# An antibody against the helical face of a MerR family regulator

The antibody Fv in this design run covers a mostly helical surface of a MerR family transcriptional regulator from a Chloroflexota bacterium, reaching across to nearby loops and the N-terminus. The target sequence may be just one domain of the protein.

Target: MPVEIKGTVYYKITESSQLSGVSKSTIHRWIREGIITGGKLRNRNGWRLFTEEDIAEIKAEAGIVWTESDSE

Starting Fv: VH: EVQLQQSGPELVKPGASVKVSCKASGYTFTDYDMYWVKQSHGKSLEWIGYIDPDDGDISYNQKFKGKATLTVDKSSSTAFMHLNSLTSEDSAVYYCARNSNGRGIRLDYWGQGTSVTVSS VL: DIVLTQSPASLAVSLGQRATISCKASQSVSKFGDNYLNWYQQKPGQPPKLLIYAASNRASAIPARFSGSGSGTDFTLNIHPVQEEDAATYYCQQMLYNPKTFGGGTKLEIK

Here is the predicted structure of the unmutated complex.
Amino acid sequence: MPVEIKGTVYYKITESSQLSGVSKSTIHRWIREGIITGGKLRNRNGWRLFTEEDIAEIKAEAGIVWTESDSE
Amino acid sequence: EVQLQQSGPELVKPGASVKVSCKASGYTFTDYDMYWVKQSHGKSLEWIGYIDPDDGDISYNQKFKGKATLTVDKSSSTAFMHLNSLTSEDSAVYYCARNSNGRGIRLDYWGQGTSVTVSS
Amino acid sequence: DIVLTQSPASLAVSLGQRATISCKASQSVSKFGDNYLNWYQQKPGQPPKLLIYAASNRASAIPARFSGSGSGTDFTLNIHPVQEEDAATYYCQQMLYNPKTFGGGTKLEIK
């Protein structure tokens, strides 16, 4: 469930995965490898928080990968 | 073949609790989120919440927070919904439904439904 | 909450004709280059069945006579040609924002 903190809507990893179509493991790997810049915030329970801009970044990165695979 | 088999009808008194089960087969249970949906007689559908069976991440419709509790048992590939403090307004058919994996978030397979009737 | 308003609430269509069902969202359900709007068919005593996802993609095994279109706040389900087995209630659903919400339904009858 997205949460609002001071007017900004945040998404957890599951929602980010659902909306982007990218698996949770891939999102974690992209954060670890620096492929995406988002997902650095965490709540008190240690869950990563994503903004709408972060979801757009994840979805865009997935599109680049698929497009480049198709360009052989 | 993907199947979601729900537990049978429940007839209960006000104030009681009920636990609806949804046993999944034909796919890897932990790869897909499980949604729960309520349909009151002759009415539209309401989203209750979902649970990710892999890590236990849960999201509730605020309307059902405190009313419904979602859990899973990975070893039996079964999702559960517990409803507490039942009233006549909780009488409905309840569905589990699998969220698709990959692009295009949608509920692609549904259980047969569990009728819950709360009678005084 | 995103309200999905379906119209008409019911319609009767002659066999072989076109049925057109509208779903209007109180806010855009298009984001990230996708439409988060699905269509389901429900017959009495049965669970809903997925027809269309992401506004325009047919689900597995759904016949080509079912088509979806639209973006933003305005979406349409078309059934052409209508067959006897299409008598059912049709629901739209948005999955972009929580709570996930459904339309009020459109009952299709074959006259």

Nothing here was measured: every structure and outcome comes from a predictive model. Antibody residues are labelled VH or VL and numbered sequentially along each chain, and residues without a chain label belong to the target. Each candidate is made from the running best and compared with it.

## The VL loops and the surface from P2 to K59

Q: VL N98, in CDR-L3, rests against target P2. Would VL N98→S disrupt binding?

A: No, predicted binding looks undisturbed, and the starting design remains the running best. The shorter serine only grazes P2 and E15, which suggests that this contact contributes little.

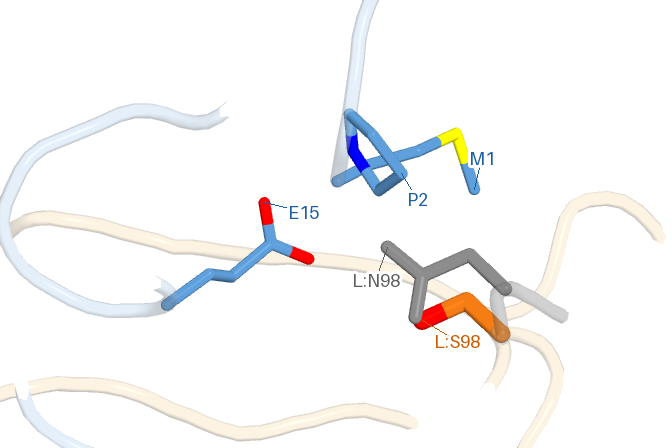
VL N98→S near target M1, P2 and E15, with the old side chain in gray, the new one in orange and target residues in blue. These views use one predicted model apiece and draw its polar contacts as dashes; only those that persist from model to model count as bonds in the text.

Q: VH D52, in CDR-H2, forms a salt bridge with K24. VL Y36, in CDR-L1, lies against L19 and hydrogen bonds to its backbone. The claim is that VH D52→N + VL Y36→M would impair recognition. True?

A: True, recognition is predicted to suffer badly, and the pair is dropped. The model cannot place the antibody with confidence. Asparagine lacks the charge for a salt bridge and methionine lacks tyrosine's hydroxyl, so either or both could be responsible.

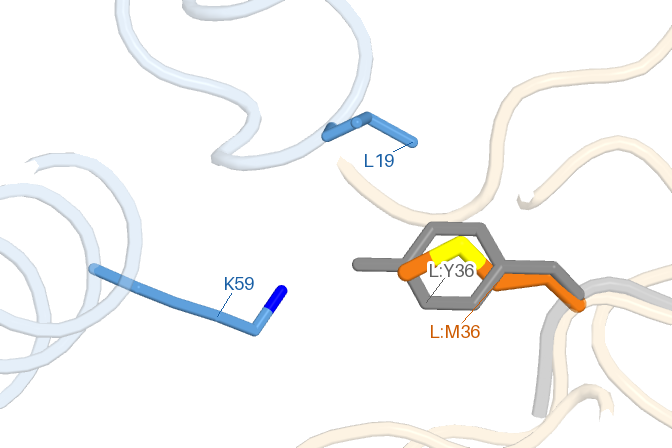
VL Y36→M beside target L19 and K59, with the candidate laid onto the earlier pose.

Q: VL F32, in CDR-L1, nestles among L19, E52, I55, A56 and K59. What is the verdict on VL F32→L: tighter, looser or the same?

A: Looser, by prediction, so phenylalanine stays. No reliable pose emerges. Leucine is hydrophobic too, but probably cannot cover this patch as a broad, flat ring does.

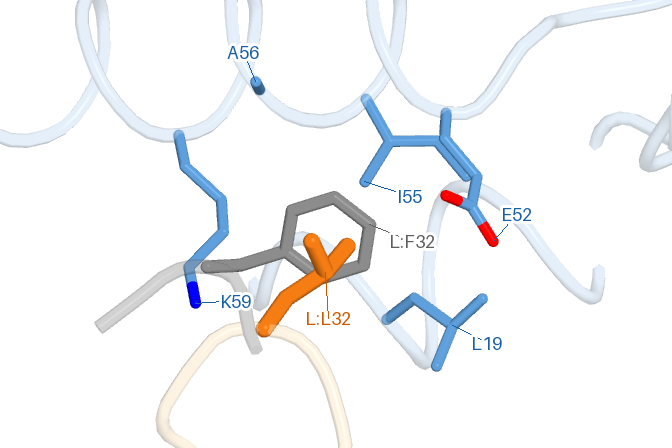
VL F32→L among target L19, E52, I55, A56 and K59.

Q: VL Y97, in CDR-L3, only brushes Y11. Is binding up, down or flat after VL Y97→L?

A: Flat in the model, and the replacement is not kept. Leucine makes no lasting target contact, and the pose shifts. VL F32 trades A56 for Y11, VH Y50 gains a hydrogen bond to Q18, and VH D57 gains a salt bridge to K24. The tyrosine seems dispensable.

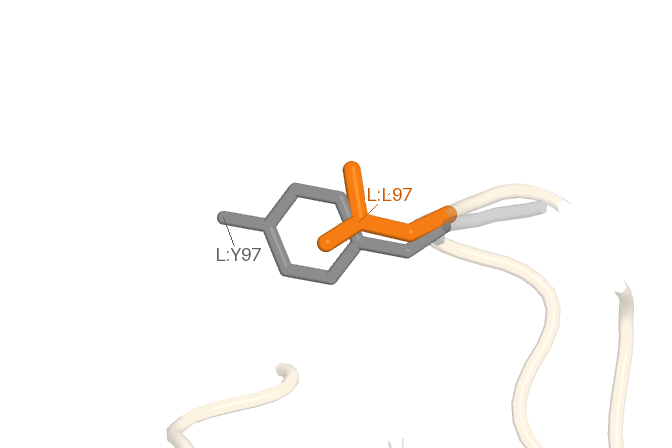
VL Y97→L, with the old binder laid onto the new pose and no target residue close enough to draw.

## CDR-H3 and the patch under CDR-L1

Q: VH R103, in CDR-H3, sits near the similarly positive K59, while VL F32 covers the patch around L19 and I55. What does VH R103→Y + VL F32→W do to complex formation?

A: Complex formation is predicted to be favoured, and this candidate becomes the running best. Tryptophan keeps the phenylalanine's contacts and adds a hydrogen bond to the E52 backbone, something its ring NH makes possible. The tyrosine just skims G21, and VH D52 gains packing and a hydrogen bond with T14. Better coverage of the patch and relief of charge repulsion are both plausible, and this candidate cannot separate them.

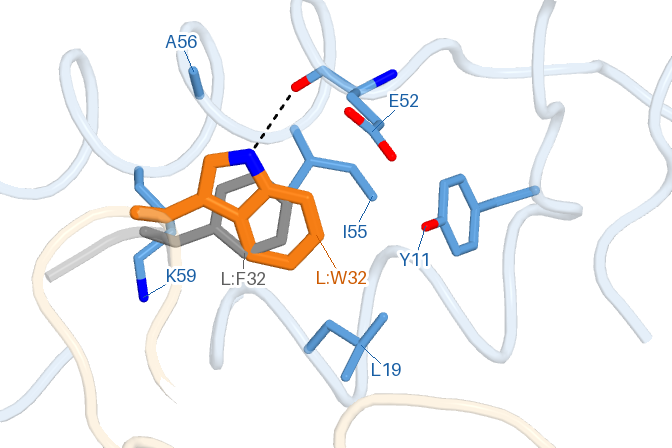
VL F32→W among target Y11, L19, E52, I55, A56 and K59.

Q: VH G102, in CDR-H3, makes only glancing contact with G21. Would VH G102→M disrupt binding?

A: Yes, predicted binding weakens, so glycine stays. Methionine hardly reaches G21 either. Elsewhere, VH Y50 gains a hydrogen bond to E15, and VH N101 engages Q18 and the S17 backbone, so the contacts do not explain the decline. The loop may need glycine's flexibility.

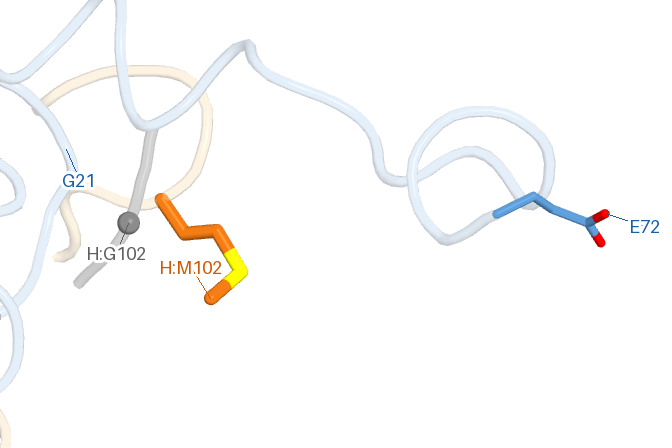
VH G102→M with target G21 and E72.

Q: VL W32 spans L19, E52, I55, A56 and K59 and hydrogen bonds to the E52 backbone. True or false: VL W32→V would impair recognition?

A: True, the predicted loss is large, and tryptophan stays. The model no longer settles on a trustworthy complex. Valine is small and has no side-chain hydrogen bond donor. Taken with the leucine result, this suggests the patch needs a large aromatic ring.

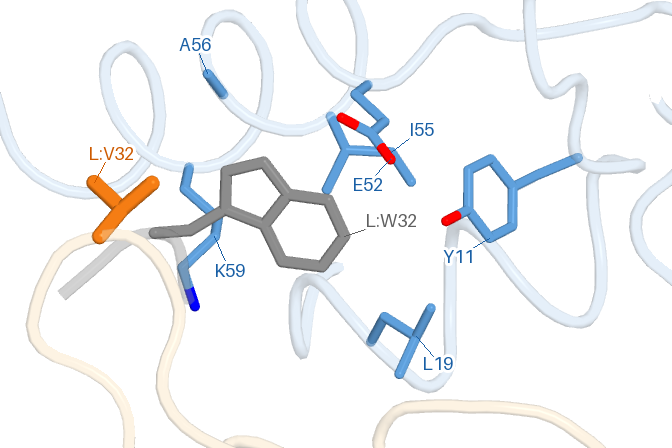
VL W32→V among target Y11, L19, E52, I55, A56 and K59, with the candidate laid onto the earlier pose.

Q: VH N99, at the start of CDR-H3, has only faint contact with Q18. Does VH N99→W make binding tighter, looser or the same?

A: Much looser, the model predicts, and the candidate is set aside. Its pose is too uncertain to read contacts from. A likely explanation is that the base of the loop has no room for so bulky a side chain.

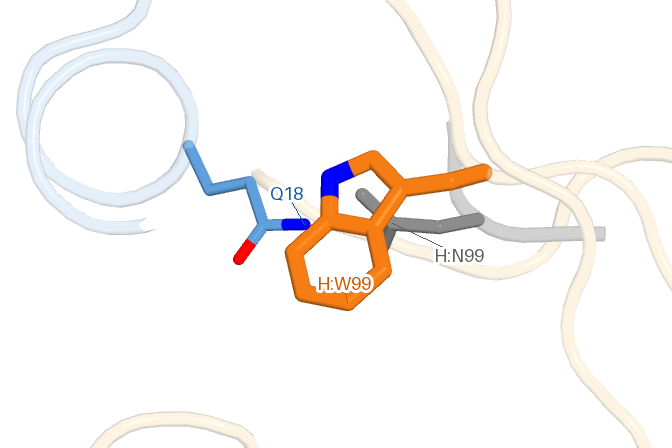
VH N99→W beside target Q18.

## CDR-H1 and CDR-H2 around T14, Q18 and K24

Q: VH D52 packs against T14, hydrogen bonds to it and pairs with K24. Up, down or flat after VH D52→T?

A: Predicted binding is flat, so the running best keeps its aspartate. Threonine is left with marginal contact to T14 and K24, while VH D57 loses its packing against T14 and VH S59 its packing against M1. The contacts do not explain why this costs so little, though nearby VH D55 may cover K24 well enough.

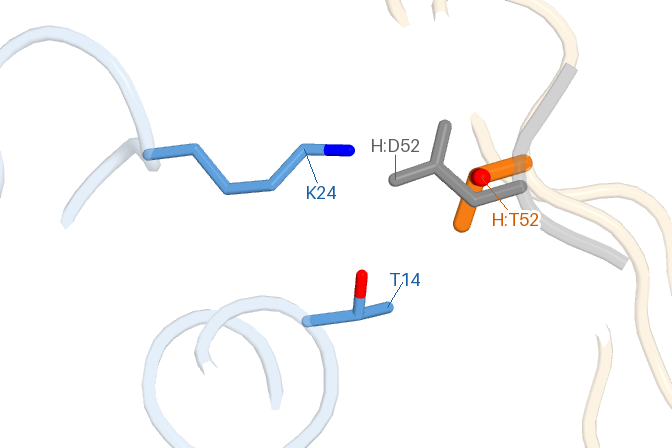
VH D52→T beside target T14 and K24.

Q: VH D33, in CDR-H1, hydrogen bonds to Q18. How does VH D33→I affect complex formation?

A: The model favours the complex, and this is the new running best. Isoleucine packs against both T14 and Q18. VH N99 now hydrogen bonds to Q18 and VH Y50 to E15, although VH D52 loses its T14 packing and VL N98 a hydrogen bond to E15. Threonine and glutamine have nonpolar carbons as well as polar groups, and covering those carbons probably suits this spot better than a charge does.

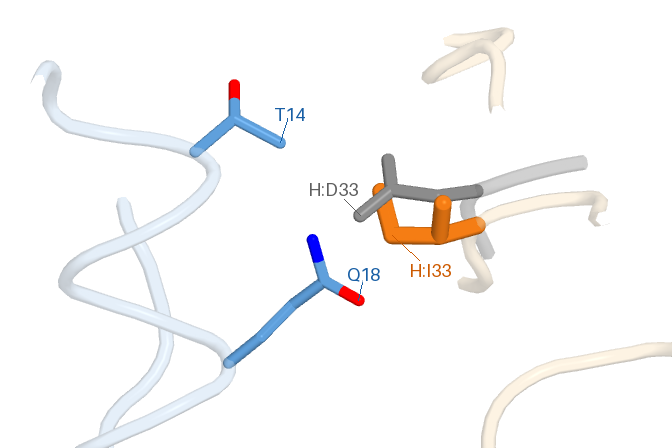
VH D33→I beside target T14 and Q18.

Q: VH Y32, in CDR-H1, has no consistent target contact. VH Y50, in CDR-H2, lies against T14 and Q18 and hydrogen bonds to E15 and Q18. Would VH Y32→F + VH Y50→S disrupt binding?

A: Yes, binding is predicted to weaken, and both tyrosines stay. Neither new residue holds on to the target. VH Y35 loses its packing against Q18 and VH D57 lets go of T14, while VH D52 regains T14 packing and VH D54 pairs with K24. Losing the ring and long reach of VH Y50 is the likelier cause, but neither replacement is tested alone.

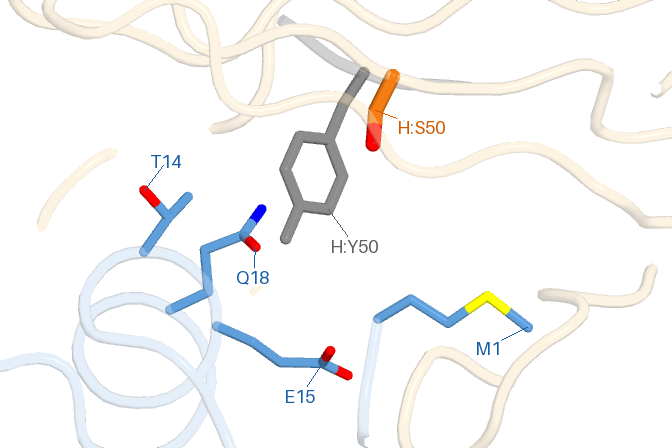
VH Y50→S near target M1, T14, E15 and Q18.

Q: VH D55, in CDR-H2, makes a salt bridge with K24. Is it true that VH D55→N would impair recognition?

A: Not true. Predicted recognition improves, and the candidate becomes the running best. Asparagine hydrogen bonds to T14 and leans against W47, while VH D54 takes up packing and a salt bridge with K24. VH D52 regains T14 packing, and VH D57 loses its hydrogen bond there. With aspartates at VH 52, 54 and 57, the loop probably has charge to spare, and a neutral amide may sit more comfortably among them.

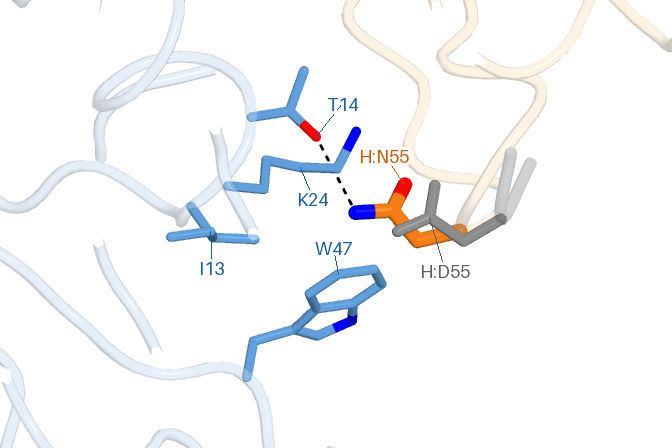
VH D55→N among target I13, T14, K24 and W47.

## Around G21, K59 and the N-terminus

Q: VH Y103 skims G21. What is the verdict on restoring arginine with VH Y103→R: tighter, looser or the same?

A: About the same in the prediction, so tyrosine stays. Arginine again comes close to the positive K59, but also lies against W66. This suggests that VL W32 supplied most of the gain when it arrived alongside VH Y103, though the design has changed since then.

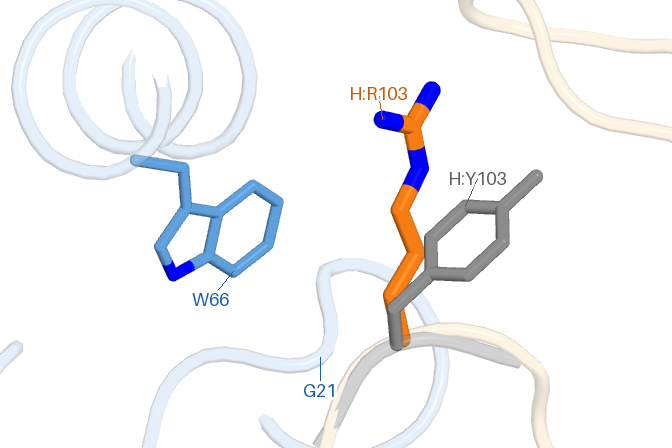
VH Y103→R with target G21 and W66.

Q: VL D34, in CDR-L1, packs against K59 and forms a salt bridge with it. Up, down or flat after VL D34→Y?

A: Predicted binding is sharply down, and aspartate stays. Tyrosine still touches K59 but cannot pair with its charge. VL Y36 loses a hydrogen bond to K59, VL K31 its packing against E52 and VL N98 its packing against P2, while VH I105 gains contact with L19. The salt bridge probably helps hold CDR-L1 in place, though the added bulk may also matter.

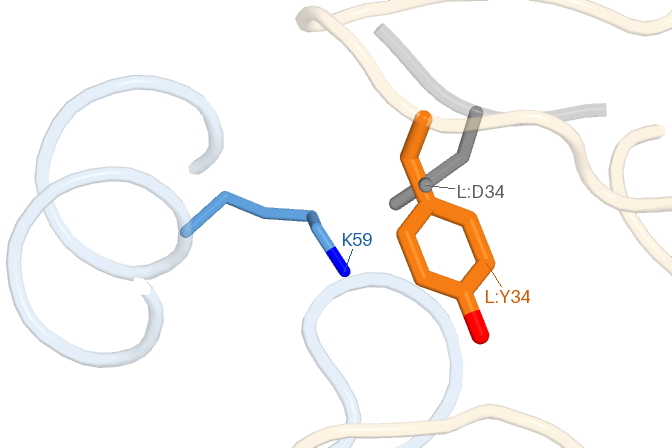
VL D34→Y beside target K59.

Q: VH S59, in CDR-H2, hydrogen bonds to the M1 backbone, and VH G102 grazes G21. What does VH S59→T + VH G102→F do to complex formation?

A: Complex formation is predicted to be disfavoured, and the running best stands. Threonine touches M1 without the hydrogen bond, and phenylalanine makes little more of G21 than glycine does. The result echoes methionine at VH 102, but the lost hydrogen bond could also contribute.

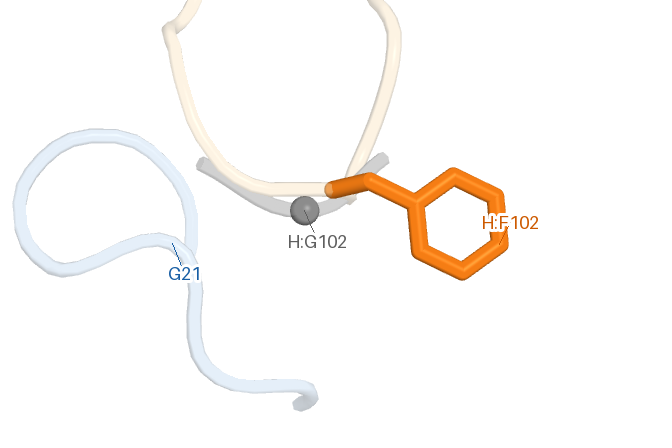
VH G102→F beside target G21.

## What this surface wants

The overall best design carries VH D33→I + VH D55→N + VH R103→Y + VL F32→W. Its modelled interface is confident, and it is predicted to bind far better than the starting Fv.

Final Fv: VH: EVQLQQSGPELVKPGASVKVSCKASGYTFTDYIMYWVKQSHGKSLEWIGYIDPDNGDISYNQKFKGKATLTVDKSSSTAFMHLNSLTSEDSAVYYCARNSNGYGIRLDYWGQGTSVTVSS VL: DIVLTQSPASLAVSLGQRATISCKASQSVSKWGDNYLNWYQQKPGQPPKLLIYAASNRASAIPARFSGSGSGTDFTLNIHPVQEEDAATYYCQQMLYNPKTFGGGTKLEIK

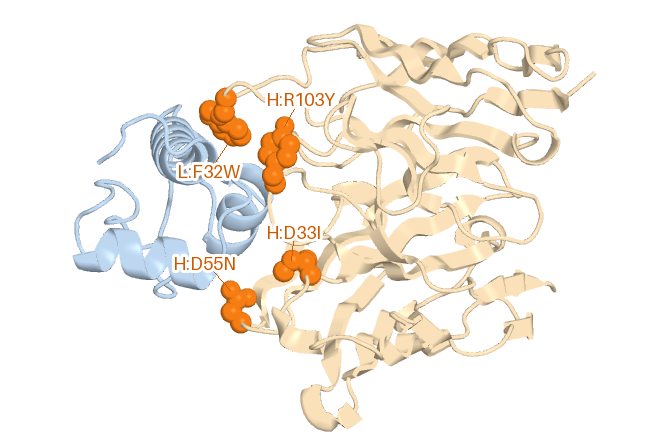
The final complex, with the target in pale blue, the binder in pale orange and the side chains that differ from the start as orange spheres.

On the VL side, the predictions favour a large aromatic at VL 32 over L19, I55 and A56, with tryptophan also reaching the E52 backbone. They favour aspartate at VL 34 opposite K59. Around these, the final model has VL Y36 against L19 and K59, VL K31 paired with E52 and VL K100 paired with E15.

On the VH side, they favour a mix of packing and hydrogen bonds around T14, E15 and Q18: hydrophobic isoleucine at VH 33, neutral asparagine at VH 55 and probably tyrosine at VH 50. CDR-H2 aspartates meet K12 and K24, though not every one is needed. VH 52, VH 103, VL 97 and VL 98 each tolerate the single replacement tried there.

The predictions argue against smaller aliphatic side chains at VL 32, trading the VL 34 charge for an aromatic ring, and adding bulk at VH 99 or VH 102, where slight contact with the target does not appear to mean there is room to grow.